# A helical minibinder against guanylate kinase

## The starting design and how it sat

The starting design was a 90-residue minibinder set against the C-terminal region of a guanylate kinase from Negativicutes.

Target sequence: MNKVYALIGPPAAGKTTIQKELVKYGIPDILSHTTRKPREGEQHGVHYYFVSKEEFQKTEIIERVEYSGSVYGLSKAEVLDKVNRHPVSTVAVDTQGFIQLKKLLANRVESIFIMVDYDTVISRLLDRGDDNGLINRRLEYANSSGEFNNWQTADYVVKNTCCLDIAVRQILAIVGKLTPPPN

Starting binder: MRELIRLLLKKIARFFFAVAKQMEGGEEARRKLEEIMEKLKDPNISNEELKKAVEELDEIMHKYLPKYLSPDEQEFFSKEIFIQIRKDLN

Predicted complex (target, then binder):
């Protein structure tokens, strides 16, 4: 049975970075559509499907999120294409997105909470160049929506407060693709 | 606080079980982890049994999982996870 692993957790937990590393192991990511323009270094079909508002309206979206003035949507067709074609795939969503995925996929989706603390989130957002006002708004939203505490109901927890490769290897273990460390 | 620790220890045991499941010869580690997970199902588990579960998980990691978890990965669990849980139980 093919499985989707939903990465959940607060902002700057490393969900997208982890997904990109997992692609190197043959684990594709399920990409969202968005109406915002690409940021520096982002590419269509790699980070998101960057689409017009008209294109977004024509797409069957199973979960929609509005965030900082931008709209993001998880396409039913993209989810079904990936789960039908790949033994393991990942998607980054919030808790509501996971609930919608569970309705669609039932036992074919499990959640992995990427656990970080407040200090790690602040540090990563500052390193990314976010200003203090944006950081404060992100943290306030994350707190009020329970994003730091949703780990209690997740199927798995991975703590990403140290090293990317350690977090990636924990996920490889969860999905059944772990190998011994290289010599 | 105790309930959160119980739930976190269940997640750690489940993760170690996933590691052991992929190992040849992981049967003994899996059996020990199943026993720990069963004890952790009880929301009324004593603080003493929680402390015991932490030490058992730490031992299982070092004894049975070192073929698949590097020394750096084992140190990560010890420093980032088990140290904090031990502090919170006291």
């Amino acid at each position: 049975m093919n499985k989707v692993y939903a990465l959940i957790g607060p902002p700057a937990a490393g969900k997208t970075t982890i997904q990109k590393e997992l692609v190197k192991y043959g684990i594709p990511d399920i990409l969202s559509h968005t109406t915002r323009k690409p940021r520096e270094g982002e590419q269509h079909g790699v980070h998101y499907y960057f689409v017009s508002k008209e294109e977004f309206q024509k797409t069957e979206i199973i979960e929609r999120v509005e965030y900082s003035g931008s709209v993001y949507g998880l396409s039913k067709a993209e989810v079904l294409d990936k789960v039908n074609r790949h033994p393991v795939s990942t998607v980054a969503v919030d808790t509501q997105g996971f609930i919608q995925l569970k309705k669609l996929l039932a036992n074919r989706v499990e959640s992995i909470f990427i656990m970080v603390d407040y200090d790690t989130v602040i540090s990563r957002l500052l390193d990314r160049g976010d200003d203090n006002g944006l950081i404060n708004r992100r943290l306030e939203y994350a707190n009020s929506s329970g994003e730091f505490n949703n780990w209690q109901t997740a199927d798995y927890v991975v703590k990403n407060t140290c090293c990317l490769d350690i977090a990636v290897r924990q996920i490889l273990a969860i999905v059944g693709k772990l190998t011994p460390p290289p010599n | 606080m105790r309930e959160l620790i119980r739930l976190l220890l269940k997640k750690i045991a489940r993760f170690f079980f996933a590691v052991a499941k992929q190992m040849e010869g992981g049967e003994e580690a899996r059996r020990k982890l199943e026993e720990i997970m069963e004890k952790l199902k009880d929301p009324n588990i004593s603080n003493e049994e929680l402390k015991k579960a932490v030490e058992e998980l730490d031992e299982i990691m070092h004894k049975y999982l070192p073929k698949y978890l590097s020394p750096d990965e084992q140190e990560f669990f010890s420093k980032e996870i088990f140290i904090q849980i031990r502090k919170d139980l006291n």

Binder helix 1 supplied much of the interface. L4, L7 and L8 gathered around target W151, K11 and R14 hydrogen-bonded to the target backbone between Q152 and D155, and F15, V19 and Q22 lay along target Q170 to L178. A binder loop carrying Y68 and S70 met the target's proline-rich tail, while helix 4 placed E73 against target R169 and F76 against target K159 and C162.

Every structure and binding outcome here was computed, with no measured affinity behind it. Each mutant was compared with the parent sequence, meaning the best design up to that point, and all substitutions were in the binder.

## Helix 3 and the middle and end of helix 1

M61Q replaced a helix 3 methionine that had no lasting contact with the target. Predicted binding was essentially unchanged, and the parent sequence stayed. The glutamine did not engage the target either, which probably explains why its polarity mattered so little.

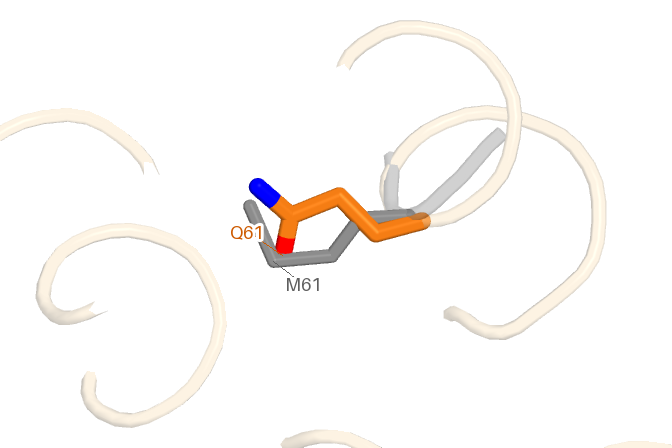
M61Q is shown with the old side chain in gray and the new in orange; target residues, blue in close-ups, are too distant to appear here. In every panel, a dashed line is a polar contact in that particular model; the description keeps to bonds found in a majority of the models.

Q22N came together with S70T. Binder Q22 had hydrogen-bonded to the backbone of target A173, K177 and L178, and S70 had rested on target P181. The pair was predicted to improve binding, and both were carried forward. N22 kept those hydrogen bonds and lay against target G176 and L178, though it no longer packed against A173. T70 stayed on P181, while binder V19 loosened from L178. A shorter amide may hold the same backbone groups with less flexibility to lose, but neither substitution was tested alone.

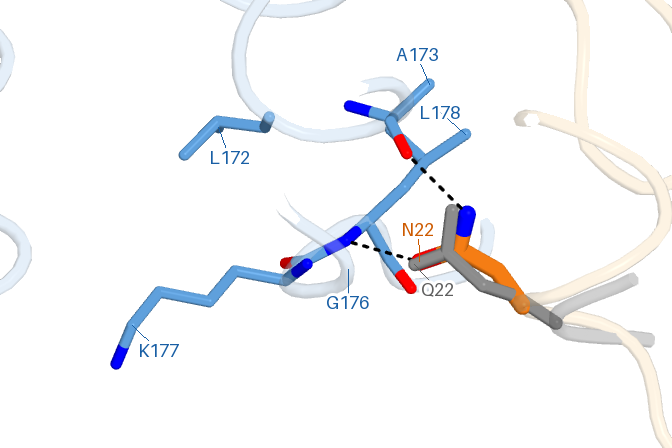
Q22N is shown beside target L172, A173, G176, K177 and L178.

The next mutant combined R14I and V19T. In the parent sequence, R14 formed salt bridges with target E110 and D155, hydrogen-bonded to the D155 backbone and leaned on Y156; V19 only grazed target A173 and L178. These substitutions were predicted to impair binding severely and were dropped. No reliable bound arrangement emerged. Isoleucine lacks arginine's reach and hydrogen-bond donors, a plausible cause, although V19T may have contributed.

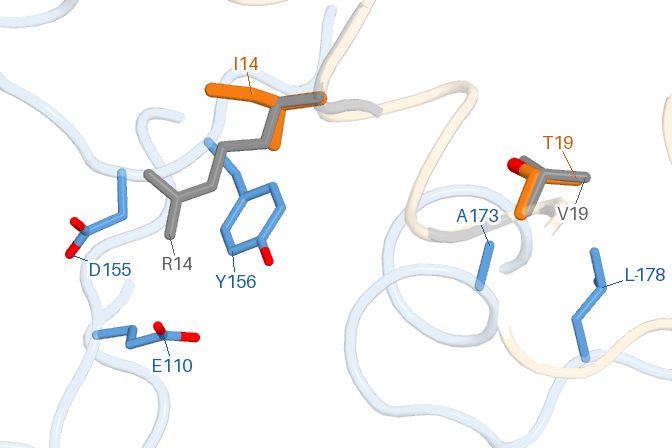
R14I and V19T are laid onto the earlier design's pose, with target E110, D155, Y156, A173 and L178.

## The loop and the start of helix 4

K67E reversed the charge of a loop residue that just brushed target P180 and P181. It made no appreciable difference to predicted binding and was not kept. The glutamate was equally peripheral, and the prolines offered no charge for either side chain to pair with.

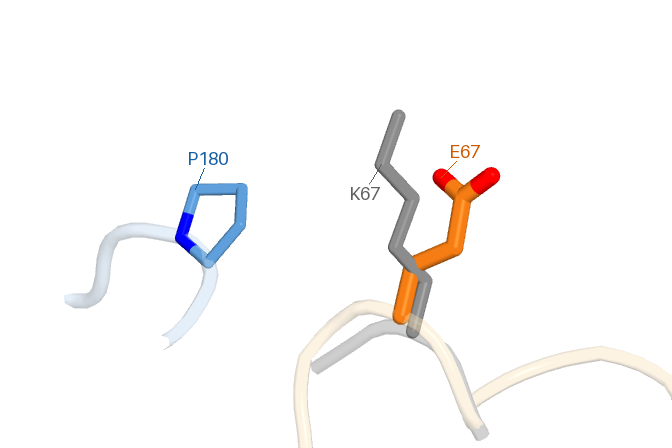
K67E is shown near target P180.

E73M removed the glutamate that touched target I166 and formed a salt bridge with target R169. The prediction was a large impairment of binding, so E73 stayed. Methionine still lay against R169 but could not pair with its charge. That arginine instead engaged binder T70 and D72 and lost its hydrogen bond to the binder's Y68 backbone, while D72 came close to the like-charged target D165. The glutamate therefore seemed to organize the polar network around R169.

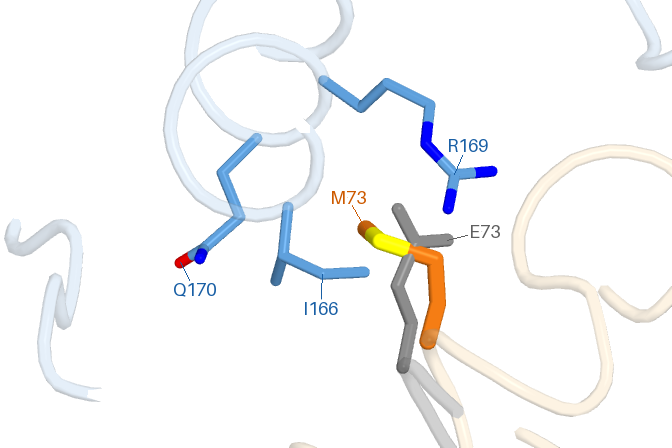
E73M is shown with target I166, R169 and Q170.

D72E lengthened an acidic side chain that had only skimmed target I166. Binding was predicted to stay level, and the parent sequence was retained. E72 remained at the edge of the interface, and a new hydrogen bond between the binder's E80 backbone and target K159 brought no evident benefit.

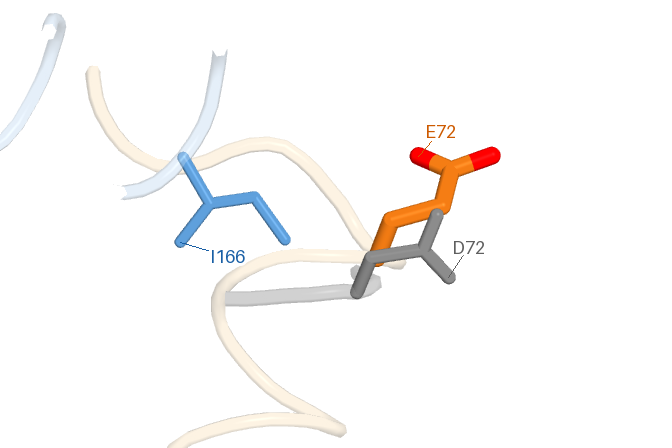
D72E is shown next to target I166.

## Along the target's C-terminal helix

F15Y and Y68D were made together. Binder F15 had lain against target Q170, A173 and I174, while Y68 covered target L178, T179 and P180 and hydrogen-bonded through its backbone to R169. This combination was predicted to impair binding and was set aside. Y15 retained Q170 and I174, but D68 kept only the backbone bond. Losing the ring against the target's tail was a likely cost, though the added hydroxyl at position 15 could not be judged separately.

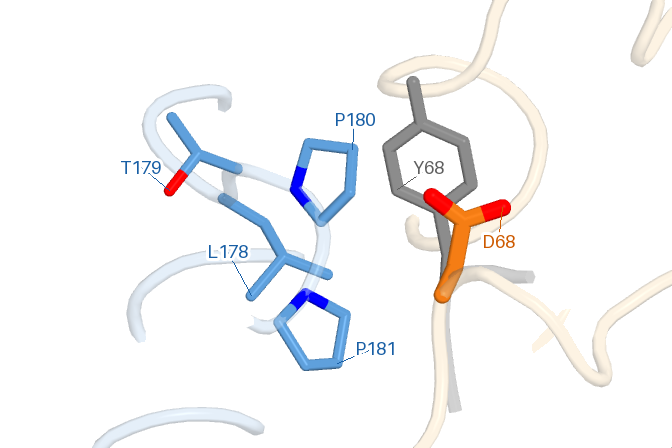
Y68D is shown with target L178, T179, P180 and P181.

F15L put an aliphatic side chain in place of the ring that contacted target Q170, A173 and I174. It was predicted to improve binding greatly, and this mutant became the parent sequence. L15 touched Q170 and I174, binder V19 settled back onto target L178, and binder R14 lost its salt bridges to target E110 and D155. The smaller leucine may have let helix 1 seat more comfortably, but the contacts alone did not explain so large a gain.

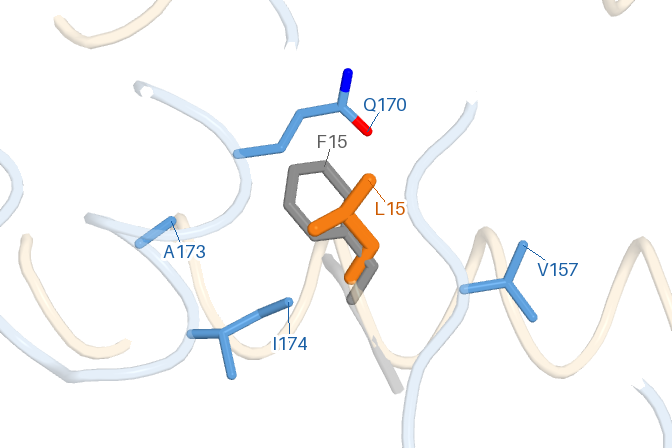
F15L is shown among target V157, Q170, A173 and I174.

F76P replaced a helix 4 phenylalanine that rested on target K159, C162 and I166. Proline was predicted to impair binding and was not adopted. It reached only K159, and binder I81 lost its own contact with that lysine, although binder R14 regained a salt bridge to target E110. Both the missing ring and proline's tendency to disturb a helix could have been responsible.

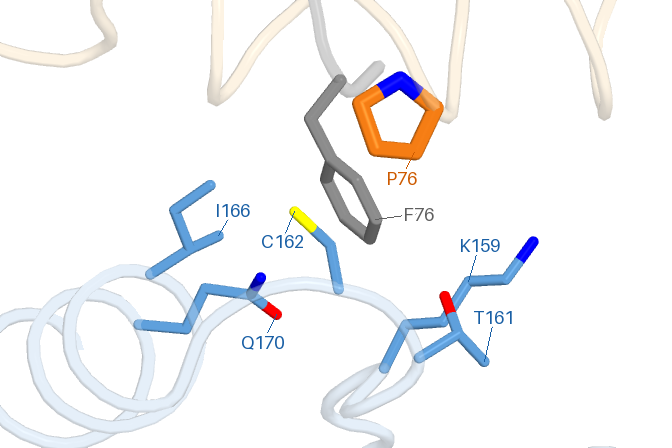
F76P is shown with target K159, T161, C162, I166 and Q170.

## The loop against the target's tail

T70I exchanged the threonine on target P181 for a larger, wholly nonpolar residue. Predicted binding was impaired, and threonine stayed. I70 touched target R169 as well as P181, but binder V19 came off target L178. The extra bulk may have shifted the tail, gaining one contact at the expense of the surrounding fit.

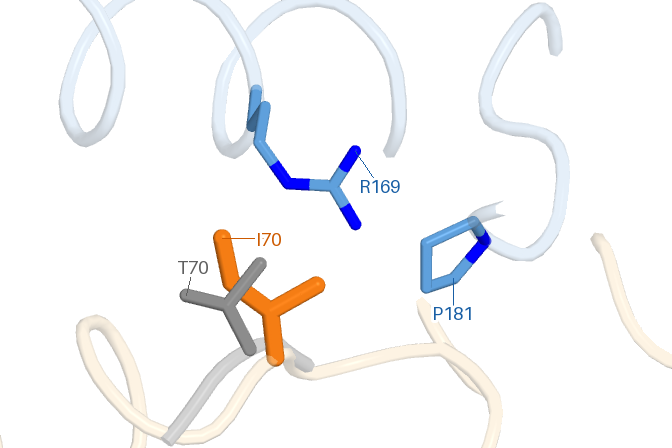
T70I is shown beside target R169 and P181.

Y68R altered the tyrosine that spread across target L178, T179 and P180 and whose backbone bonded to R169. The substitution was predicted to impair binding sharply and was discarded. The mutant could not be placed on the target with confidence. Arginine probably matched the tail poorly and would have brought positive charge near target R169. Together with the mutant containing Y68D, this suggested a preference for an uncharged ring.

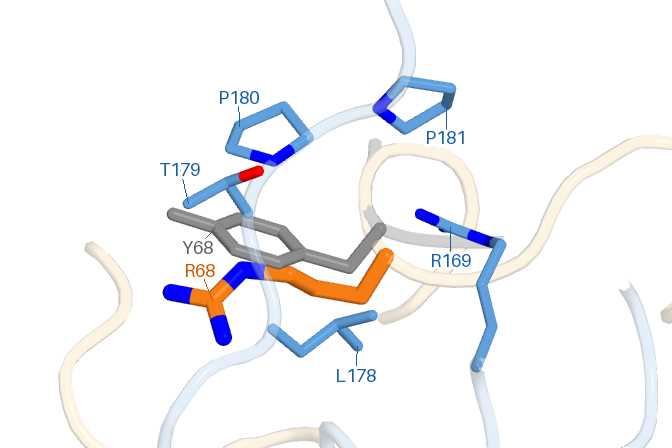
Y68R is laid onto the earlier design's pose, with target R169, L178, T179, P180 and P181.

## Around target W151

L8M changed a leucine that sat against target W151. Modelled binding held steady, so L8 was retained. Methionine kept the tryptophan contact and extended to target M115, but that additional reach apparently added little.

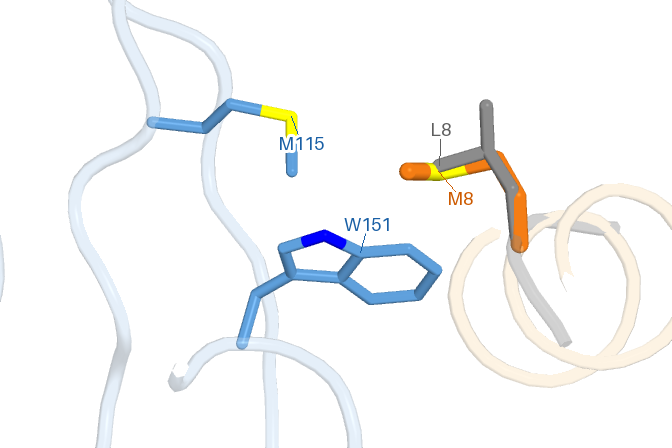
L8M is shown with target M115 and W151.

L4K introduced a charge in place of another leucine touching target W151. This was predicted neither to improve nor to impair binding, and the parent sequence stood. K4 still lay against the tryptophan, presumably using its hydrocarbon stem while leaving the amino group in water.

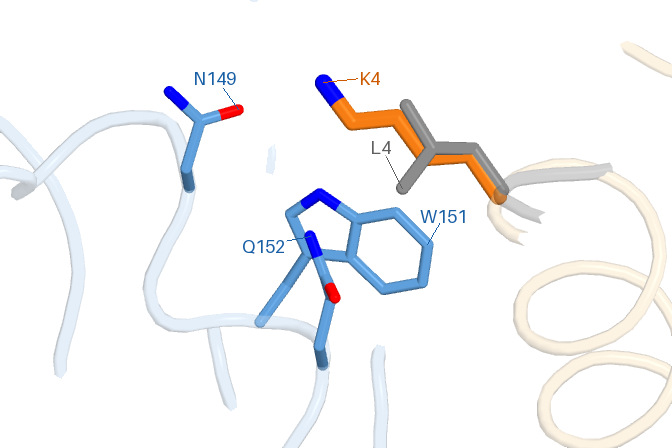
L4K is shown near target N149, W151 and Q152.

L4V shortened that same leucine on target W151. The predicted effect on binding was negligible, and leucine remained. Valine also preserved the contact, suggesting that this position near the binder's N-terminus placed few demands on side-chain shape.

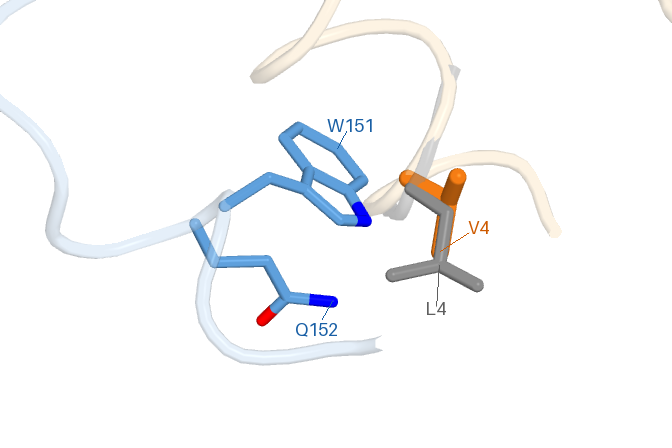
L4V is shown beside target W151 and Q152.

## The target backbone from Q152 to D155

R14F replaced the arginine that hydrogen-bonded to the backbone of target D155 and lay along Y156. Binding was predicted to be heavily impaired, and R14 was kept. No dependable complex was obtained. Because the parent sequence already lacked R14's salt bridges, the likelier loss was its backbone hydrogen bond and flexible reach. Neither phenylalanine nor the earlier isoleucine could supply these.

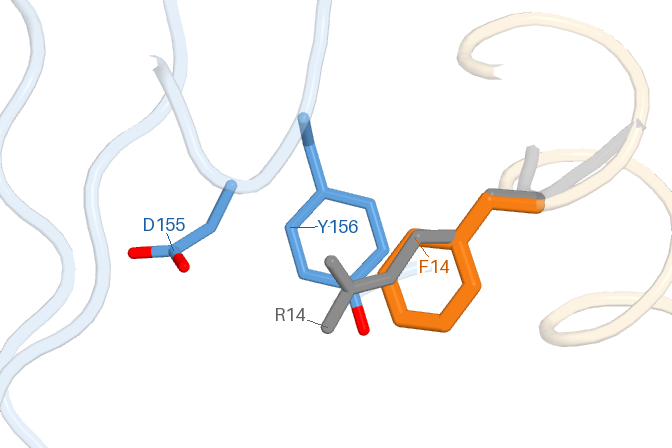
R14F is laid onto the earlier design's pose, with target D155 and Y156.

K11R and E73D each preserved a charge while changing its geometry. Binder K11 had bonded to the backbone of target Q152 and A154 and touched W151 and V157; E73 had contacted target I166 and paired with R169. Together they were predicted to impair binding, and neither was retained. R11 kept the backbone bonds but left W151, D73 kept the salt bridge but left I166, and binder K67 moved onto target P180. The lost packing may have mattered even with the polar bonds intact, though the cost could not be assigned to either substitution.

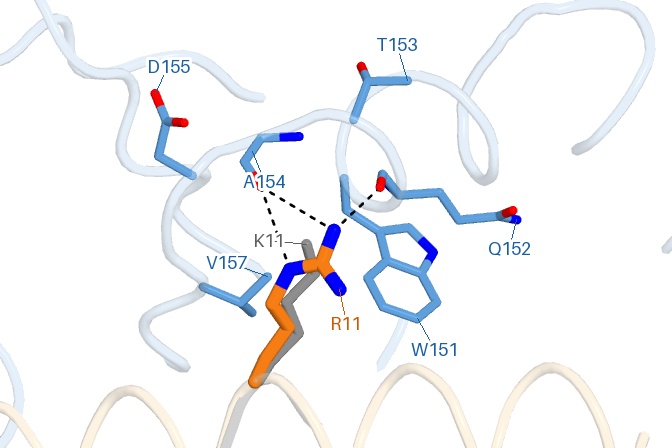
K11R is shown with the old binder laid onto the new pose, beside target W151, Q152, T153, A154, D155 and V157.

## The interface as a whole

The best design carried F15L, Q22N and S70T, which together were predicted to improve binding greatly over the start, with a confidently modelled interface.

Final binder: MRELIRLLLKKIARLFFAVAKNMEGGEEARRKLEEIMEKLKDPNISNEELKKAVEELDEIMHKYLPKYLTPDEQEFFSKEIFIQIRKDLN

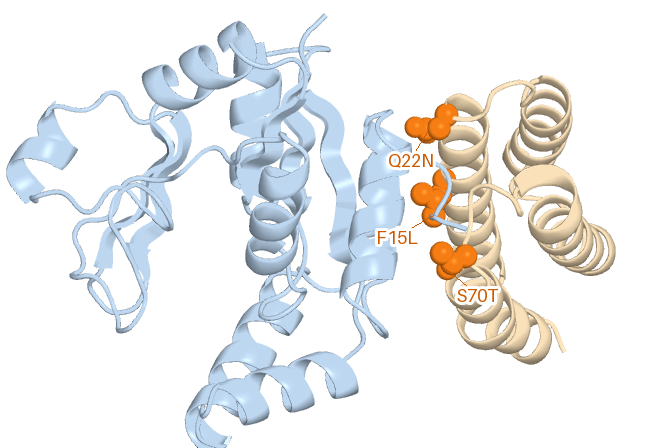
The final complex is shown with the target in pale blue, the binder in pale orange and the side chains changed by F15L, Q22N and S70T as orange spheres.

The predictions favored a helix 1 that offered hydrogen-bond donors to exposed target backbone: K11 to Q152 and A154, R14 to D155, and N22 to A173, K177 and L178. Between these, leucine suited binder position 15 better than phenylalanine did. Nonpolar contact with target W151 persisted across substitutions at binder positions 4 and 8, which were tolerant, as were the peripheral positions 61, 67 and 72.

In the binder's loop and helix 4, the predictions favored tyrosine at 68 across the target's tail, a small polar residue at 70, glutamate at 73 reaching both target R169 and I166, and phenylalanine at 76. They argued against hydrophobic replacements for R14 or E73, a charge at 68, isoleucine at 70 and proline at 76. Even the charge-preserving pair K11R and E73D was disfavored, so side-chain length and shape appeared to matter alongside charge.